The starting design is a 64-residue minibinder, rich in arginine and built from two helices. It has no settled way of sitting on its target, a catechol 2,3-dioxygenase-like enzyme of the lactoylglutathione lyase family: the model cannot place it with any confidence.

Target sequence: MIDHLDHLVLTTADEAACIDFYTRVLGMRLESFGAGRSAFVFGAQKINLHVRGREFEPKAHLPVPGALDLCFIASVPLEDFIRHAEACGQRIIEGPVLRTGAAFRIRSVYLRDPDLNLIEVSERAEA

Starting binder: RLRESELPLQERKQLETYRANIRAFRRIARAPGSSAVDRRRRAMARRRLALAERDYAALASRLR

Backbone model:
Amino acid sequence: MIDHLDHLVLTTADEAACIDFYTRVLGMRLESFGAGRSAFVFGAQKINLHVRGREFEPKAHLPVPGALDLCFIASVPLEDFIRHAEACGQRIIEGPVLRTGAAFRIRSVYLRDPDLNLIEVSERAEA
Amino acid sequence: RLRESELPLQERKQLETYRANIRAFRRIARAPGSSAVDRRRRAMARRRLALAERDYAALASRLR
């Protein structure tokens, strides 16, 4: 009965650093909704933002900054993403490596966001 | 110099993203409230607005 993941929630210990990473480094749109709530929008999905200690209810049982391990499919060639991320001062901690994606094989690099969440950025790897 | 429609698709999307983020940061920078949290949030938004405007201007300088 479930068709798609619509959104997830990221809980950050450092709102300013988090917003900088997801907008400038990952190229997501920052949008506001409700009374003072923020989200990062990309494609047909979003990440709703909570700040540790000021989460909106209802919330995850353990909304720990750094608990996420996320994979995004880039809308640009992976090499262009790598160049951009490094120009933004980000460190690629692993890759490029071949992985199995949900719909196709992917080639991935890994980096950390400001809360040390694991961030995988990938391109389709089919020949 | 270029018209916006002549940019590659990804650069056109990047301009749209910059515009959206500039609008969002302006709204946050103008938000009411006198708490320390409110002041820090507005200060963050002003810093991020300045960076987004710089990045927008750099890409937009290729136009006209």

Every structure and every change in binding described here is computed, not measured. Each step makes one or more substitutions in the reference, meaning the best design so far, and is judged against it.

## Step 1: N21Y

The model suggests that N21Y leaves affinity for the target lower than before. In the binder's first helix, the small amide of Asn21 gives way to a bulky aromatic ring. Neither version docks convincingly, so no contact explains the loss, and the starting design remains the reference.

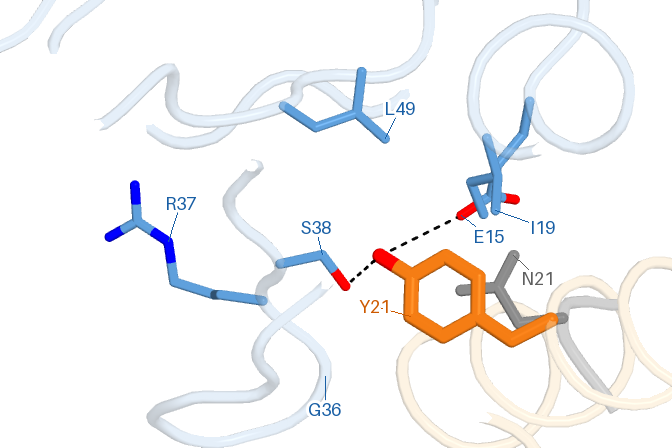
N21Y near target Glu15, Ile19 and Ser38, with the old binder laid onto the new pose, the old side chain in gray, the new one in orange and target residues in blue. Here and below, any dashes link polar atoms that lie close in one sampled model; only those that persist from model to model count as bonds in the text.

## Step 2: Q10N/R48Y

Q10N/R48Y probably leaves the binder holding the target less tightly. Gln10 in its first helix is shortened by one carbon, while Arg48 in its second trades a positive charge for an aromatic ring. The placement is still uncertain, and the predicted loss cannot be pinned on either substitution. Both are dropped.

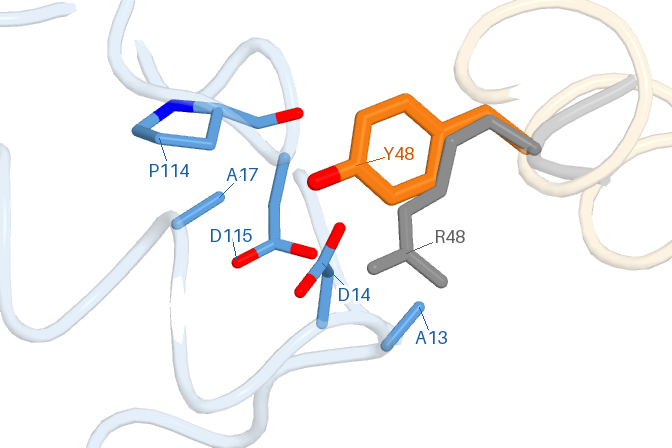
R48Y, with the old binder overlaid on the new pose and target Ala13, Asp14, Ala17, Pro114 and Asp115 drawn.

## Step 3: R47F

With R47F, the result is predicted to be a looser binder than the reference. The binder's second helix loses a charged, flexible arginine and gains a hydrophobic ring. Such a ring generally pays off when it has somewhere to bury itself, but without a reliable complex we cannot tell what it faces. Arg47 stays.

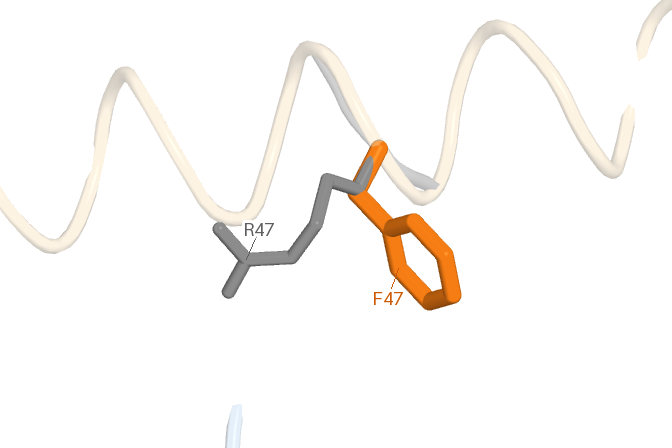
R47F, with the old binder laid onto the new pose and no target residue near enough to draw.

## Step 4: Q10R

The Q10R variant is expected to bind the target about as well as the reference. A longer, positively charged side chain at binder position 10 leaves the docking unresolved, and the substitution is not carried forward.

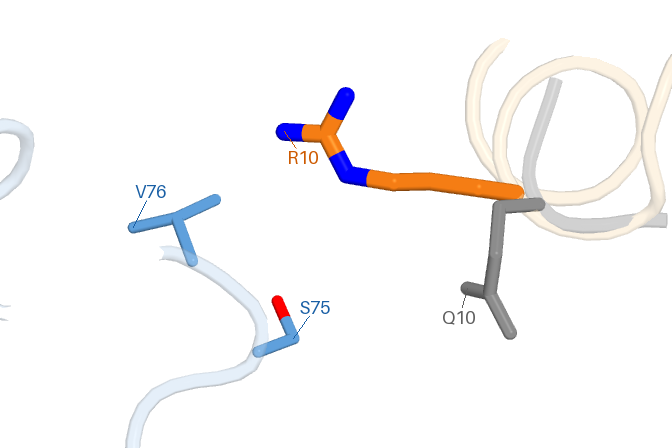
Q10R beside target Ser75 and Val76, with the old binder superimposed on the new pose.

## Step 5: N21I/A24M

According to the model, N21I/A24M lowers affinity for the target. These positions lie about a turn apart on the binder's first helix, so the pair makes one face more hydrophobic. That does not produce a trustworthy pose, and the two effects cannot be separated. The reference is unchanged.

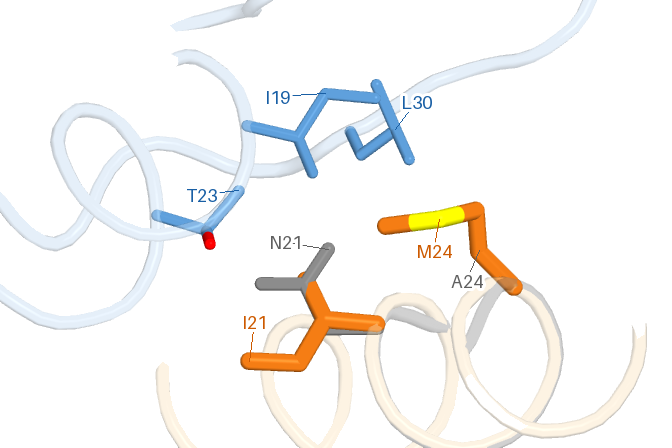
N21I/A24M with target Ile19, Thr23 and Leu30, the old binder laid onto the new pose.

## Step 6: A24I

A24I probably loosens the binder's modelled hold on the target. Alanine favors helices, whereas isoleucine is larger and branches close to the backbone. Either its bulk or its poorer fit in a helix could matter, though there are no dependable contacts to check this against. The binder keeps Ala24.

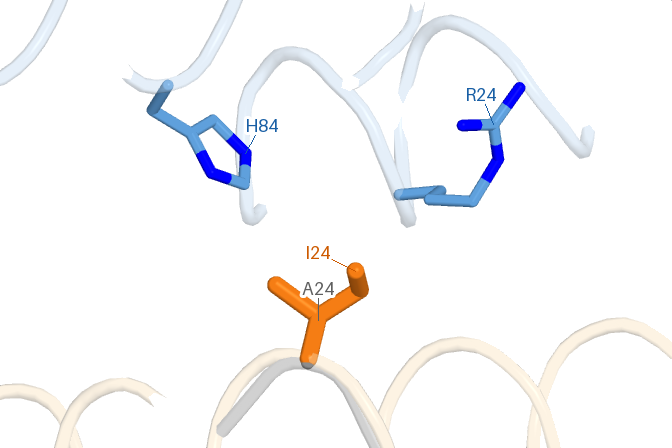
A24I with target Arg24 and His84, the old binder overlaid on the new pose.

## Step 7: N21R

Next comes N21R, which gives a looser predicted binder than the reference, again with no clear docking. Tyrosine and arginine have now each fared worse than the binder's Asn21, as has isoleucine within a pair. A compact polar side chain may suit this position, and the asparagine is retained.

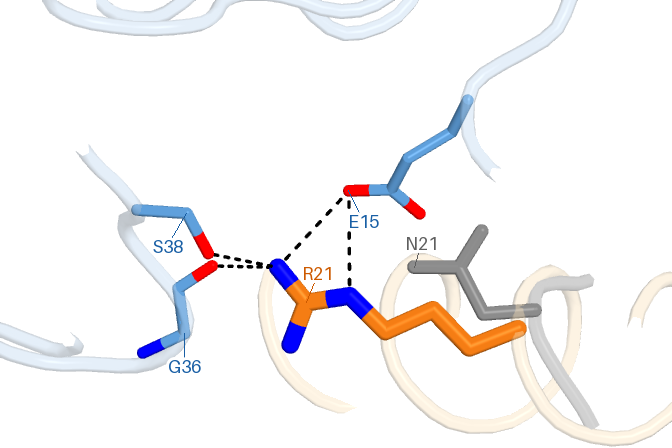
N21R near target Glu15, Gly36 and Ser38, with the old binder laid onto the new pose.

## Step 8: I28V

The I28V variant is predicted to bind the target less avidly than the reference. Valine keeps the branched, hydrophobic character of Ile28 in the binder's first helix but is one carbon smaller. Lost reach is a possible cause, although neither complex is defined well enough to show it. The variant is set aside.

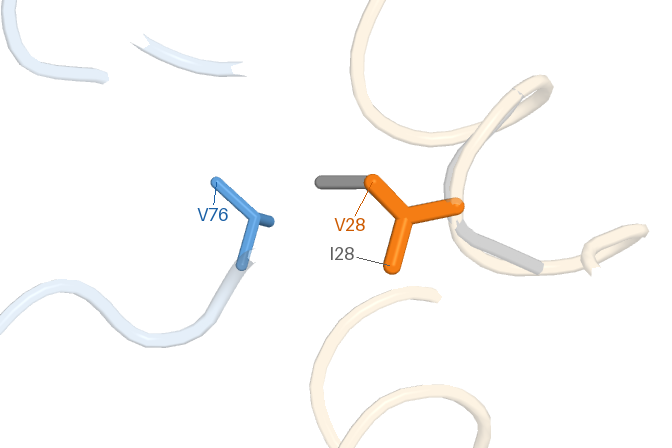
I28V and target Val76, with the old binder superimposed on the new pose.

## Step 9: Q10L

The model suggests that Q10L raises affinity for the target. Where the Gln10 binder could not be placed, this one takes up a definite position, with its Leu10 resting against target Val76, in a loop, and Asp80, in the helix that follows.

Leucine offers a nonpolar surface to the valine and can lie along the carbon portion of the aspartate. Arginine brought no gain here, and neither did asparagine within a pair, so hydrophobic packing is a plausible source of the improvement. The Q10L design becomes the reference.

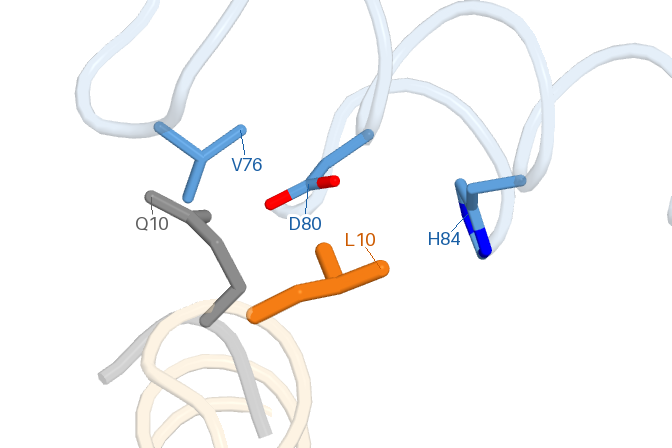
Q10L with target Val76, Asp80 and His84, the old binder laid onto the new pose.

## Step 10: I28M

I28M probably tightens the binder's modelled grip on the target. Binder Ile28 only grazes target Leu30 and Ser32. Met28 is also a light touch, but it brushes Ile19, Leu30 and Ser38. Elsewhere, binder Met44 comes into contact with target Glu15.

Methionine is unbranched and flexible, and it may adapt to this partly hydrophobic surface in a way that lets the second helix settle. A benefit from reach would also agree with the loss for the shorter valine. The reference now carries Q10L/I28M.

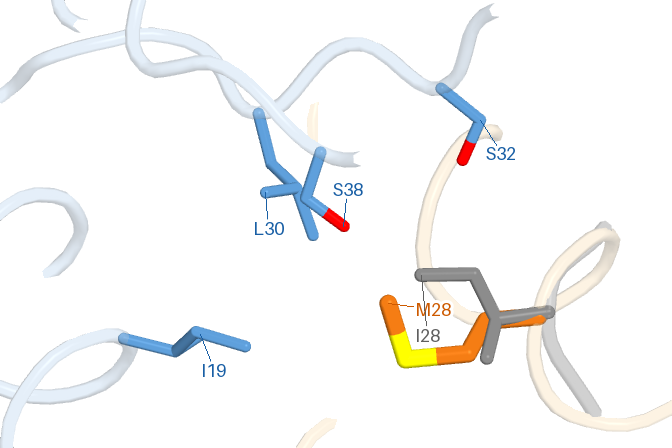
I28M with target Ile19, Leu30, Ser32 and Ser38.

## Step 11: D38S

Here the substitution is D38S, and the result is computed to be a looser binder than the reference. Position 38, in the binder's second helix, makes no lasting contact with the target as either aspartate or serine. Far away, binder Lys13 loses its contact with target Val76. The effect may be indirect, since nothing local accounts for it. Asp38 stays.

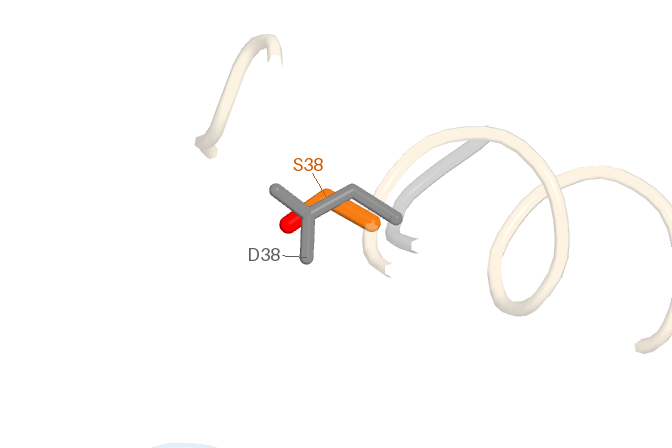
D38S, with no target residue close enough to be shown.

## Step 12: T17A

The T17A variant is expected to bind the target far less avidly than the reference. Thr17, in the binder's first helix, lies against target Gly27 and hydrogen-bonds to its backbone. Alanine preserves the packing but has no hydroxyl to make the bond. Binder Lys13 also parts from target Ser75, while binder Leu10 picks up target Asp80, a contact that comes and goes between models.

Glycine has no side chain to shield its backbone, which makes a small polar partner a natural match. The missing hydrogen bond is a likely contributor to the large drop, and Thr17 is kept.

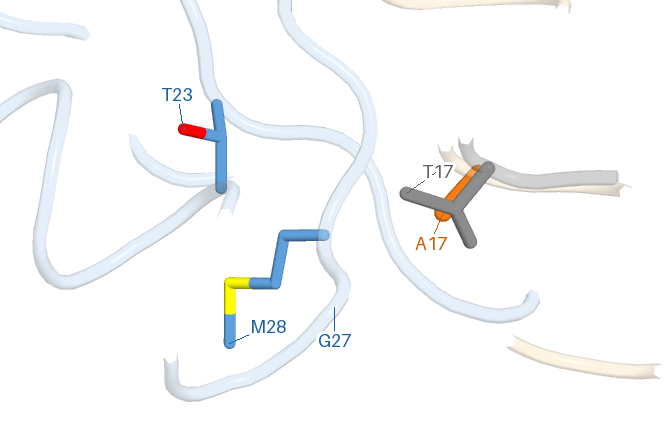
T17A with target Thr23, Gly27 and Met28.

## Step 13: M44K

In the model, M44K leaves affinity for the target far lower than before. Met44, in the binder's second helix, nestles against Glu15, Ala16 and Ile19 on a target helix. With lysine there, the binder can no longer be placed reliably.

Lysine might look like a good partner for Glu15, but Ala16 and Ile19 are nonpolar. The likely problem is the cost of stripping water from a charged group to press it against them. The reference keeps Met44.

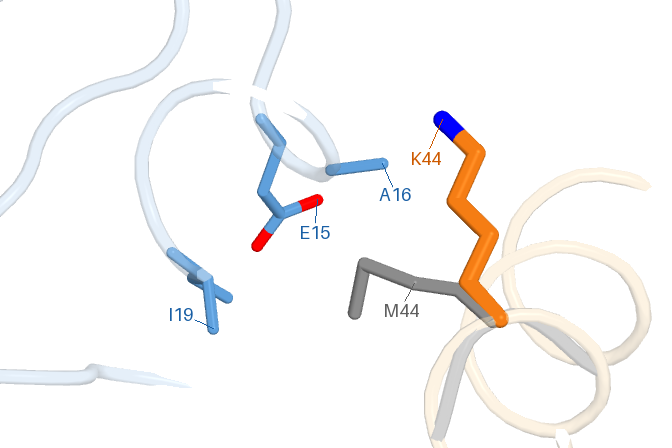
M44K with target Glu15, Ala16 and Ile19, the variant laid onto the earlier design's pose.

## Step 14: M28F

M28F probably leaves the binder attached far less tightly, by the model's estimate. Binder Met28 skims target Ile19, Leu30 and Ser38, whereas the Phe28 variant has no well-defined docking at all.

A light contact does not necessarily mean there is room to fill. Valine, isoleucine, methionine and phenylalanine are all hydrophobic, so shape seems to decide among them, and a broad, rigid ring may not fit where a flexible chain does. Met28 remains.

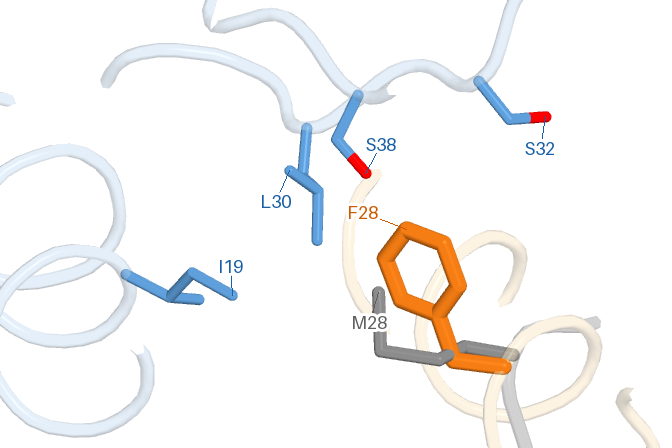
M28F with target Ile19, Leu30, Ser32 and Ser38.

## Step 15: R40E/R48L

With R40E/R48L, the design is predicted to be a tighter binder than the reference. Both positions are in the binder's second helix. Arg48 lies against target Asp20 and forms a salt bridge with it. Leu48 gives up the bridge, stays against Asp20 and also reaches target Ile19. Binder position 40 has no consistent contact before or after, and binder Leu10 again meets target Asp80.

An exposed salt bridge is often worth little because water competes for both charges, so covering Ile19 may be the better bargain. The pair also trims the binder's strong positive charge, however, and neither substitution is tested alone. Both enter the reference.

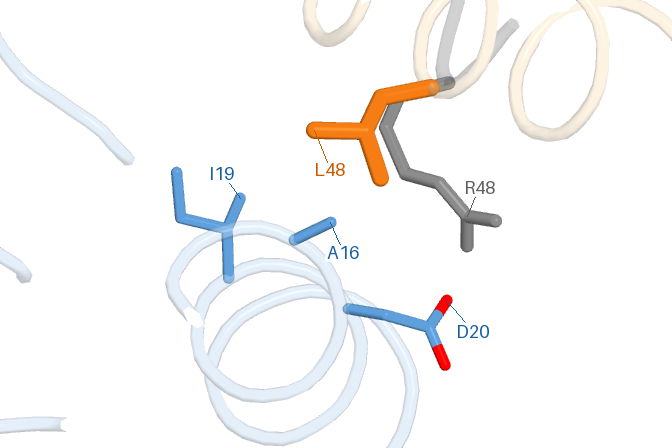
R48L with target Ala16, Ile19 and Asp20.

## Step 16: D38S

Made in this new reference, the D38S variant is expected to bind the target about as well as its parent. As before, neither side chain at binder position 38 engages the target steadily. The same substitution was unfavorable in step 11, so its effect may depend on the surrounding sequence, though the contacts do not say why. It is not adopted.

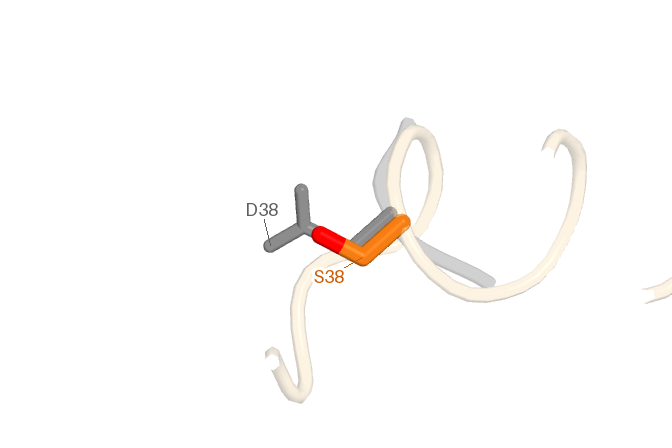
D38S, with no target residue within drawing range.

## The final design

The best design is the one from step 15, Q10L/I28M/R40E/R48L. It is predicted to bind far better than the start, and its interface is modelled with confidence.

Final binder: RLRESELPLLERKQLETYRANIRAFRRMARAPGSSAVDRERRAMARRLLALAERDYAALASRLR

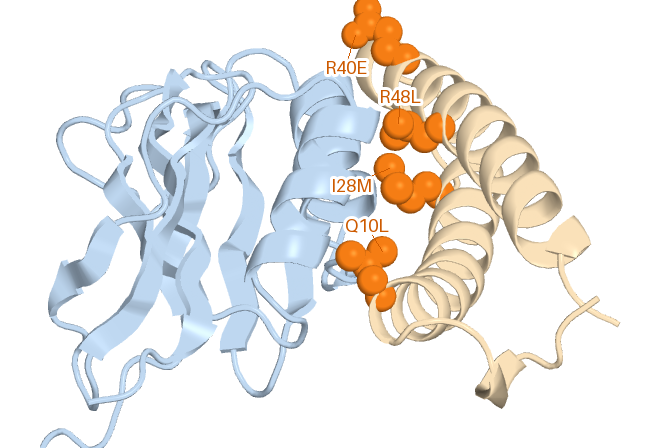
The whole final complex, with the target in pale blue, the binder in pale orange and side chains that differ from the start as orange spheres.

## What this target wants

The predictions favor a binder that covers two hydrophobic areas and hydrogen-bonds to the backbone between them. At the first area, binder Leu9, Leu10 and Lys13 gather around target Val76, while binder Gln14 hydrogen-bonds to target His84. Of the side chains tried at position 10, nonpolar leucine does best.

In the middle, compact polar residues are preferred. Binder Asn21 bonds to the backbone of target Met28 and Leu30, which may explain in hindsight why its replacements fared poorly. Binder Thr17 sits on target Gly27 and is strongly favored over alanine, although its earlier hydrogen bond is not seen in the final model.

The second area centers on target Ile19 and Leu30 and is covered by binder Ala24, Phe25, Met44 and Leu48. At its edge, binder Arg41 forms a salt bridge with target Glu15 and a hydrogen bond with Ser38. The predictions favor small alanine at binder position 24, flexible methionine at 28 and 44, and leucine at 48 when accompanied by Glu40. Position 28 appears to matter even though it is not among the final model's firm contacts.

Above all, the predictions argue against a lysine's charge at binder position 44, an aromatic ring at 28 and the loss of threonine at 17. Added bulk at 21 or 24 is also disfavored.